# Mutations in a minibinder against a Methylobacterium histidine kinase

## The starting design

The starting design is a three-helix minibinder of 65 residues, directed at a histidine kinase from Methylobacterium. The target sequence may represent only one domain of that protein. All structures and binding effects described here are computed, and none has been measured.

Target: MIFLTDAAGQCVYASSEWAKLTGQEIKDALGRGSLARVHPDDRSTVEDIINQATQQGAEFNVRYRLLKPDDTCRWVAAGGVPSFGLLGDAFAGYLGTITELAEGATDTIRAYGKVERFRPPAPYQTTTPNSALDRVADHLIMAHSLIEDDGGKRALPDLRNALFKIGQALAEKVTERERLN

Starting binder: SDFSPEFVQSIIRLARALDAADNPDDRIAIAREILVEIAKALPNDKDEFGDLWDAIIKPFGSVAR

Folding the sequences together gives this model.
Amino acid sequence: MIFLTDAAGQCVYASSEWAKLTGQEIKDALGRGSLARVHPDDRSTVEDIINQATQQGAEFNVRYRLLKPDDTCRWVAAGGVPSFGLLGDAFAGYLGTITELAEGATDTIRAYGKVERFRPPAPYQTTTPNSALDRVADHLIMAHSLIEDDGGKRALPDLRNALFKIGQALAEKVTERERLN
Amino acid sequence: SDFSPEFVQSIIRLARALDAADNPDDRIAIAREILVEIAKALPNDKDEFGDLWDAIIKPFGSVAR
């Protein structure tokens, strides 16, 4: 599953798998609400690792126990990649994943993890947009960013709908190209 | 939605690429790739598409500045 946080480490998105995994509704998991489904003995360790990573703007990896809907627990691995926005000037939050571990995958009885600054060499894309559709998508993405910064946010629902349809058209082109190769 | 392992790996790779990118043009191009991946994963769920897209793009701030 995927989750995203803001700069304060508060959850702003969690994929629907969270509800299946824990029985907690997504709306209740937002902010810090997901901690209610972390095993009580693991909560402080998970919080400390995420807070330490947030303060450093660093990646984290943590293994801990989640409570399933029947209140039995399951080991999970969570990892988070920091975002510094498109200008790279301030920590903006995490894009993270949670993966269930196989039964017996760990022999520890408590949560553990680490914080590490890792910055692989950037994948340098020299390719400009090659089609009119690519240029349309880039303009819509730019418009979305400008509206978030400067106002006009009432247009965002319509812009998201346009992005959805343009994204589908781009995805169809990619899938068609992959199928023919 | 249940996301495939392949989608999750792609989104993490793209997020790392976006974090490592050093100019707005590269960040826009990476954001276009993210758009395609989300559209492939959520072809019939406009509302979840919108929620995921907003959550990814909000932290990324101004592209035009």

The binder spans a β-sheet and a helical region of the target. Its first helix lays V8, I11 and I12 on the sheet, against target I2, V81, L95 and T97. Its second helix meets the target helices, with binder R32 forming a salt bridge to target D138. The third helix touches both regions, from target L4 and Y13 to target L163 and F164.

Each step mutates the best design so far, called the reference, and is compared with it. Mutations always refer to binder positions.

## Step 1: V8K and G50F

After V8K and G50F, the binder is predicted to hold the target more tightly than the starting design does. In helix 1, K8 keeps the valine's contacts with target I2 and T97. In helix 3, G50 only grazes target R160, whereas F50 packs against R160, L163 and F164. Nearby, binder F49 loses target L163, and binder K46 gains a hydrogen bond to target N161.

Covering a largely nonpolar patch with an aromatic ring, while removing a flexible glycine from a helix, plausibly explains the gain, although neither mutation is tested alone. Both are carried forward in the new reference.

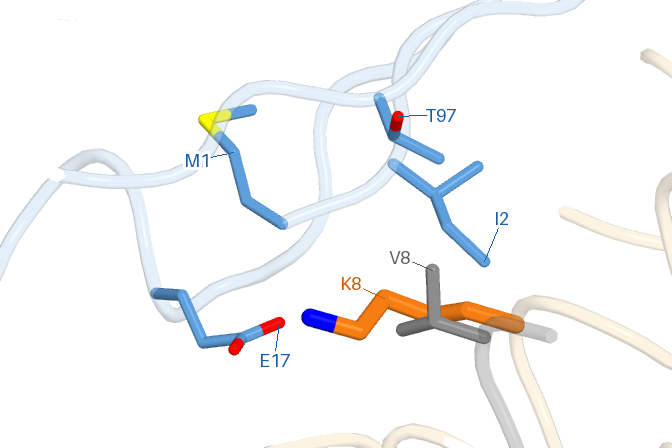
V8K near target M1, I2, E17 and T97, with the old side chain in gray, the new one in orange and target residues in blue. Each close-up shows one of several predicted models, with close polar atoms joined by dashes; only those that persist from model to model count as bonds in the text.

## Step 2: V36I

V36I essentially leaves predicted binding as it was. Both valine and isoleucine at this helix 2 position rest on target L170 and V174. The added carbon finds no new partner, suggesting that valine already covers this hydrophobic spot adequately. The reference stays.

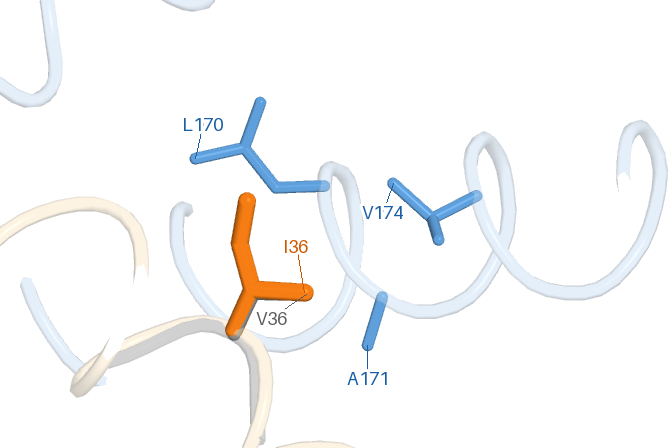
V36I beside target L170, A171 and V174.

## Step 3: D2N

Computed affinity following D2N turns out about the same. In the N-terminal loop, binder D2 forms a salt bridge with target K20 but also lies against the like-charged target E17. Asparagine still touches E17 while removing both the attraction and the repulsion, which may cancel. The mutation is not kept.

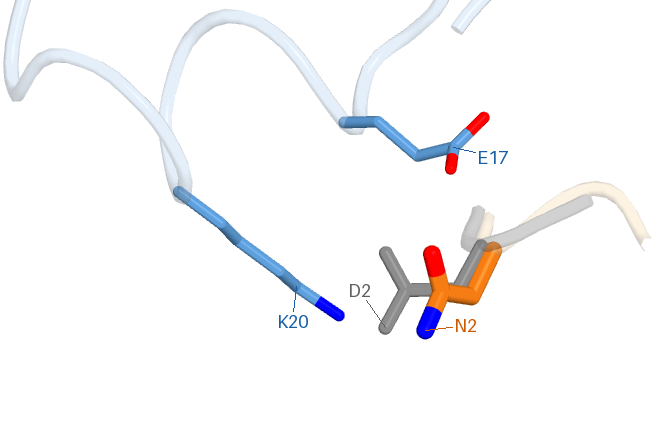
D2N beside target E17 and K20.

## Step 4: L52R

The L52R variant is expected to bind less tightly than the reference. Binder L52, in helix 3, packs on target Y13. Arginine gives up that contact for a salt bridge with target E17, and binder E48 loses its hydrogen bond to Y13. An ion pair that competes with water probably cannot repay the loss of nonpolar packing on the tyrosine ring. Leucine stays.

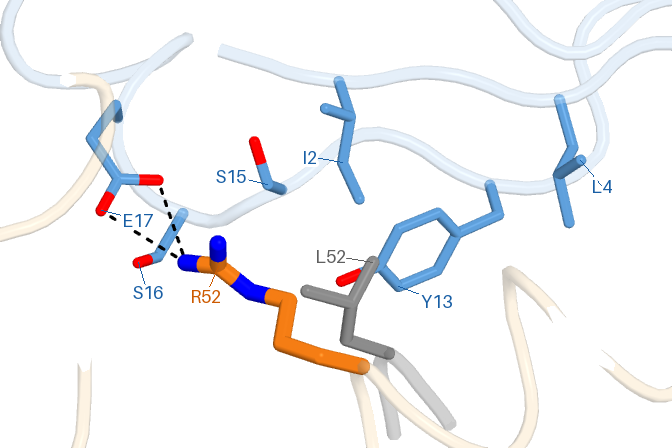
L52R among target I2, L4, Y13, S15, S16 and E17.

## Step 5: R65M

For R65M, predicted target affinity is similar to that of the reference. The C-terminal arginine only brushes target L86 and D149, and methionine makes no lasting contact. The position appears too peripheral for its charge to matter much, and the reference is unchanged.

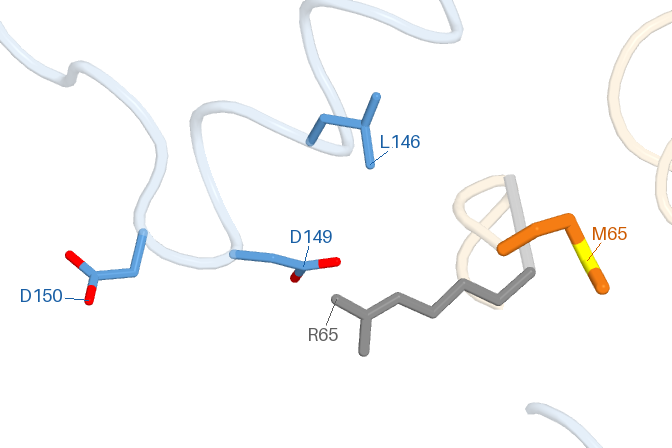
R65M near target L146, D149 and D150.

## Step 6: A64W

Carrying A64W, the modelled complex appears about as stable as the reference complex. In the binder's tail, alanine touches target M142 and L146, while tryptophan touches only M142. The large ring seems to find no pocket to fill, so it adds bulk without extending the interface. It is not adopted.

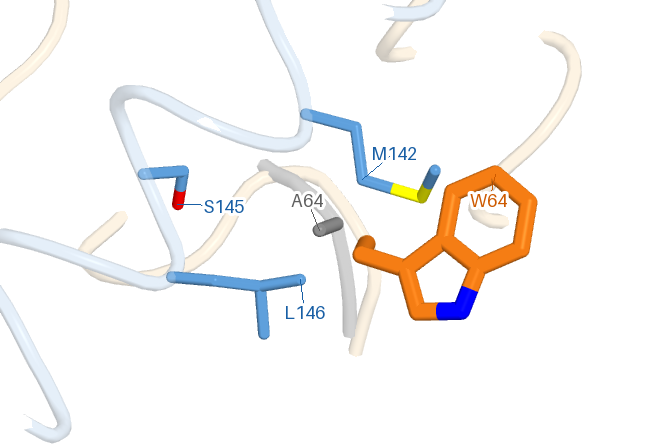
A64W near target M142, S145 and L146.

## Step 7: D2N and V36I

With D2N and V36I together, the binder is predicted to grip the target about as firmly as the reference does. Binder N2 again loses the salt bridge to target K20 while staying against target E17, and binder I36 again rests on target L170 and V174. These individually neutral mutations show no sign of cooperating, and neither is kept.

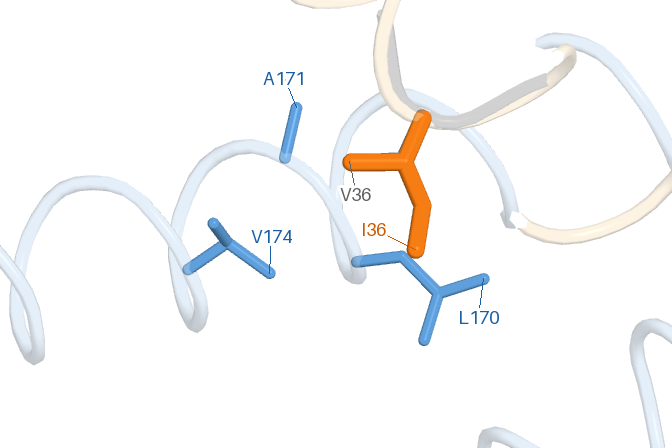
V36I in the double mutant, beside target L170, A171 and V174.

## Step 8: A17E

The effect of A17E is to reduce predicted binding. Binder A17, in helix 1, packs against Y124 in the target. Glutamate makes no persistent target contact, and binder I30 also loses Y124. A longer, charged side chain probably suits this aromatic contact poorly and disturbs the packing around it. Alanine is retained.

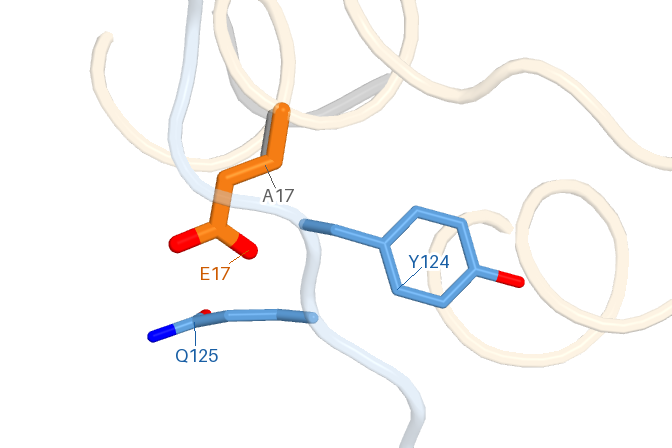
A17E near target Y124 and Q125.

## Step 9: D2N and K46Q

Following D2N and K46Q, computed affinity is essentially unchanged. Position 2 loses its salt bridge to target K20, as before. In helix 3, Q46 reproduces the lysine's hydrogen bond to target N161 and its packing on target F164. A long polar side chain therefore seems sufficient here, with or without a charge. The reference stays.

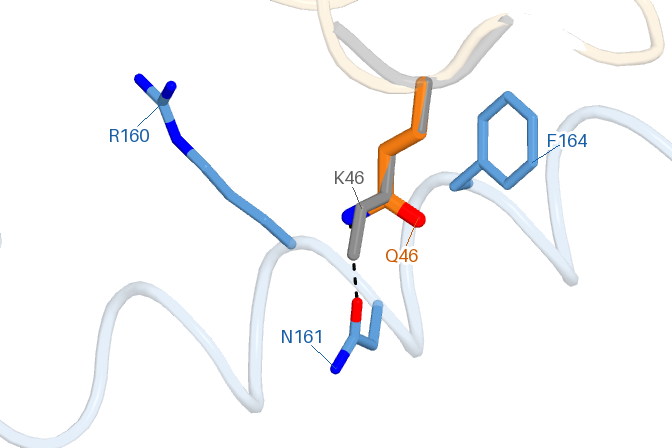
K46Q beside target R160, N161 and F164.

## Step 10: A55I

The A55I variant should, by prediction, bind more weakly than the reference. Both residues at this helix 3 position contact target L4 and Y13, but with isoleucine present, binder E48 and D51 lose their contacts with Y13. The likely cause is crowding: alanine lets the helix lie close to the sheet, whereas a bulkier, branched side chain shifts it. The mutation is dropped.

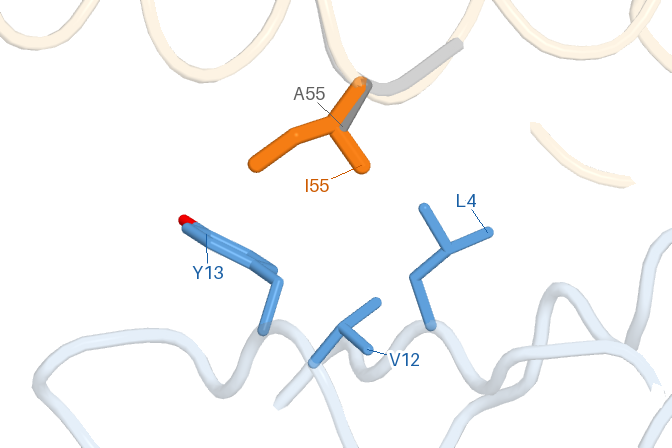
A55I against target L4, V12 and Y13.

## Step 11: K58D and A64M

With K58D and A64M, predicted affinity is comparable to that of the reference. Binder K58, in helix 3, only grazes target E148, while D58 packs on target H144. M64 leaves target M142 and L146 and just reaches target K153. Binder I56 and I57 gain backbone hydrogen bonds to target S83 and L86, respectively, as binder D19 loses its bonds to the target backbone at F84 and G85. These exchanges appear to balance, and neither mutation is kept.

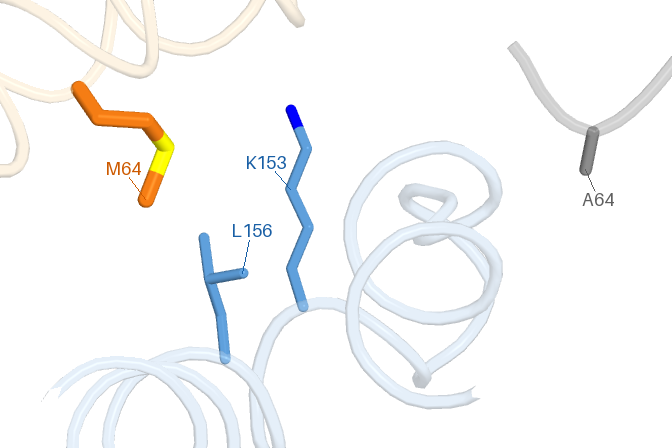
A64M near target K153 and L156, with the old binder superimposed on the new pose.

## Step 12: R13W and V63Q

The complex carrying R13W and V63Q appears, in the model, as stable as that of the reference. In helix 1, W13 packs on target Y124, which arginine hardly reaches. In the tail, Q63 loses the backbone hydrogen bond that valine makes to target S145. A gain may offset a loss, or both may be minor. The reference is unchanged.

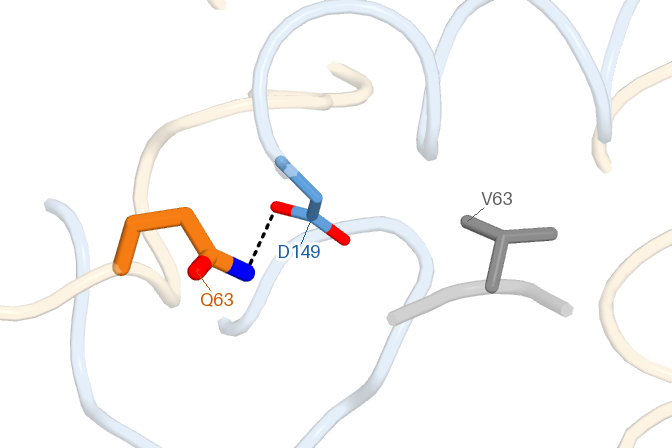
V63Q near target D149, with the old binder superimposed on the new pose.

## Step 13: F49P

After F49P, the binder is predicted to hold the target far more loosely than the reference does. Binder F49, in helix 3, packs on target F164, but the variant cannot be placed reliably, so its contacts are unknown. Proline removes the aromatic ring and cannot donate a backbone hydrogen bond, so it may also distort a helix that carries much of the interface. Phenylalanine stays.

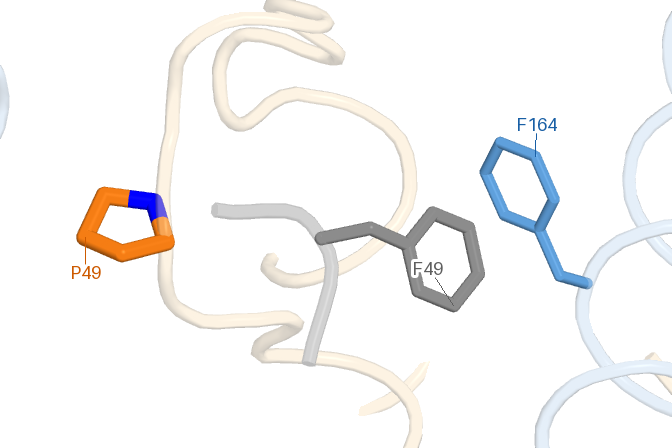
F49P near target F164, with the variant superimposed on the reference pose.

## Step 14: S1H and A64Q

Together, S1H and A64Q leave predicted binding much as it was. Binder residue 1 bonds to target S16 through its backbone, which histidine does as readily as serine. Q64 loses the alanine's packing on target M142 and L146, while binder R27 gains hydrogen bonds to the target backbone at G85 and L86. Both ends of the binder appear tolerant, and neither mutation is adopted.

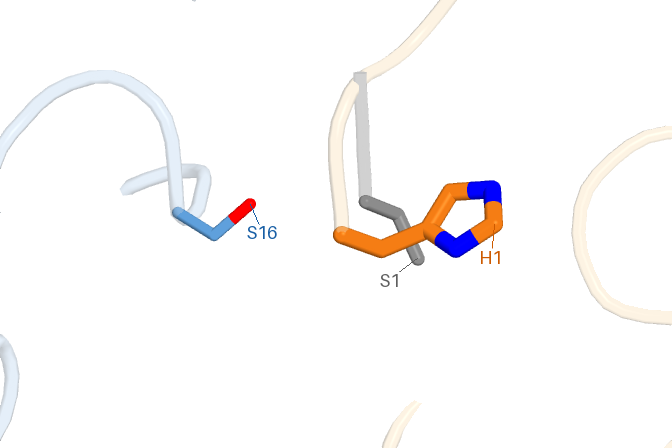
S1H beside target S16.

## Step 15: R32Y and D51M

Computed affinity following R32Y and D51M turns out far lower. In the reference, binder R32 in helix 2 forms a salt bridge with target D138, bonds to the backbone of target T127, and packs on target P129, D134, A137 and L170. Binder D51, in helix 3, rests on target Y13.

No dependable model of the variant complex emerges. A rigid, uncharged tyrosine is probably a poor substitute for arginine at this acidic site, but D51M may also contribute. Both are discarded.

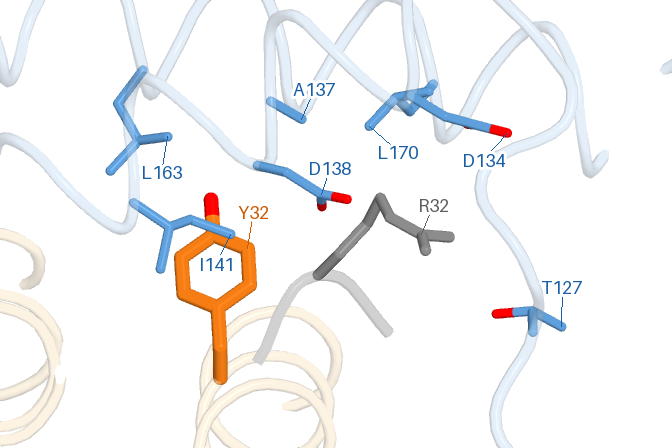
R32Y among target T127, D134, A137, D138, I141, L163 and L170, with the variant superimposed on the reference pose.

## Step 16: I30A and R65Q

The variant with I30A and R65Q is expected to bind about as well as the reference. Binder I30, in helix 2, packs on target Y124 and T126, whereas alanine only skims T126. Q65, like methionine earlier, has no lasting partner. The packing of I30 seems dispensable, which suggests that its loss alone does not explain the A17E result. The reference stays.

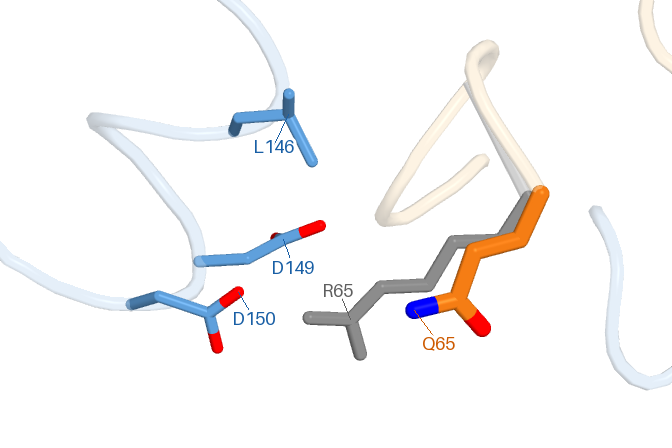
R65Q near target L146, D149 and D150.

## Step 17: R32N and F60L

For R32N with F60L, predicted affinity is lower than that of the reference. Binder N32 hydrogen-bonds to target D138 and the backbone of target D134, but lacks the arginine's salt bridge and broad packing. At the end of helix 3, L60 trades the phenylalanine's contact with target S83 for packing and a backbone hydrogen bond with target L86.

Both variants lacking R32 fare worse, consistent with a need for its length and charge, though each carries a second mutation. Neither change is kept.

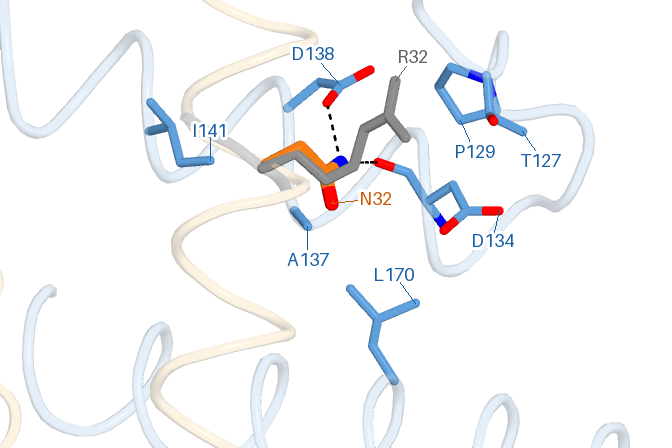
R32N among target T127, P129, D134, A137, D138, I141 and L170.

## Step 18: P59L

Carrying P59L, the modelled complex appears more stable than the reference complex. Binder P59, late in helix 3, makes only glancing contact with target S83, G85, L86 and A92. Leucine packs against target L4, S83, A92, G93, Y94 and L95, and its backbone hydrogen-bonds to S83. Binder F60 also gains contact with target L95, and binder V63 with target I141.

Leucine seems to fill a largely hydrophobic patch of the sheet that proline leaves underused, and removing proline may also help the helix. P59L joins the reference.

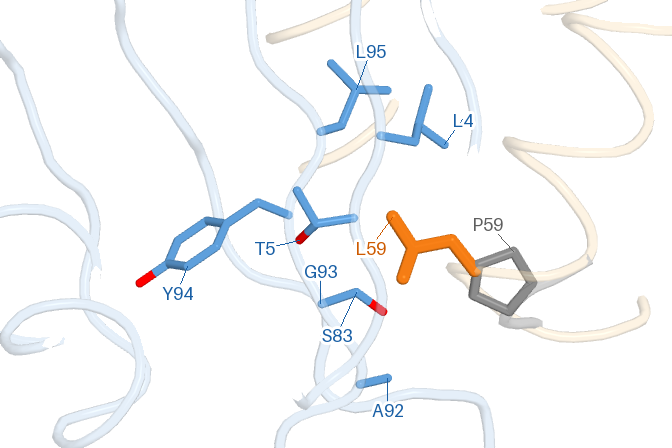
P59L against target L4, T5, S83, A92, G93, Y94 and L95.

## The final design

The best design overall combines V8K, G50F and P59L. It is predicted to bind far better than the starting design, and its interface is modelled with confidence.

Final binder: SDFSPEFKQSIIRLARALDAADNPDDRIAIAREILVEIAKALPNDKDEFFDLWDAIIKLFGSVAR

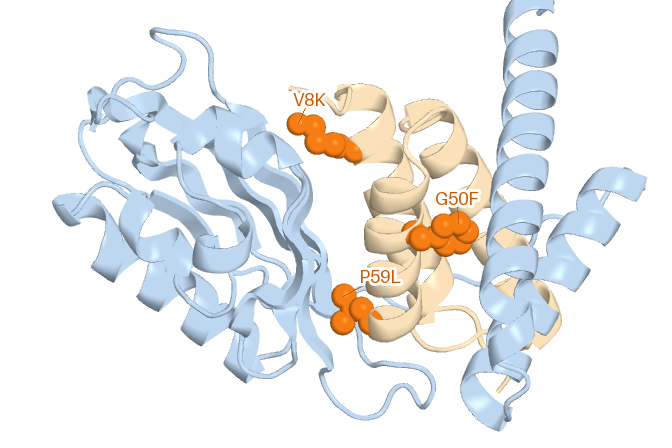
The final complex, with the target in pale blue, the binder in pale orange and side chains that differ from the start as orange spheres.

## What the target wants from a binder

The predictions favor a binder whose third helix covers two largely nonpolar areas. On the sheet, leucine at binder position 59 fills the patch around target L4, A92 and L95, while a small A55 and a hydrophobic L52 fit against target Y13. On the helical side, they favor aromatic residues at binder positions 49 and 50 against target F164, although F50 is tested only alongside K8.

Elsewhere, the models favor alanine at binder position 17 and, on evidence from paired mutations, arginine at position 32 facing target D134 and D138. Valine or isoleucine serves at binder position 36, and lysine or glutamine at 46. The terminal positions 1, 2 and 63 to 65 tolerate the substitutions tried but offer no predicted gain.

The predictions argue against proline at binder positions 49 and 59, extra bulk at 55, and charged replacements for the nonpolar contacts at 17 and 52, even when the charge forms a new salt bridge.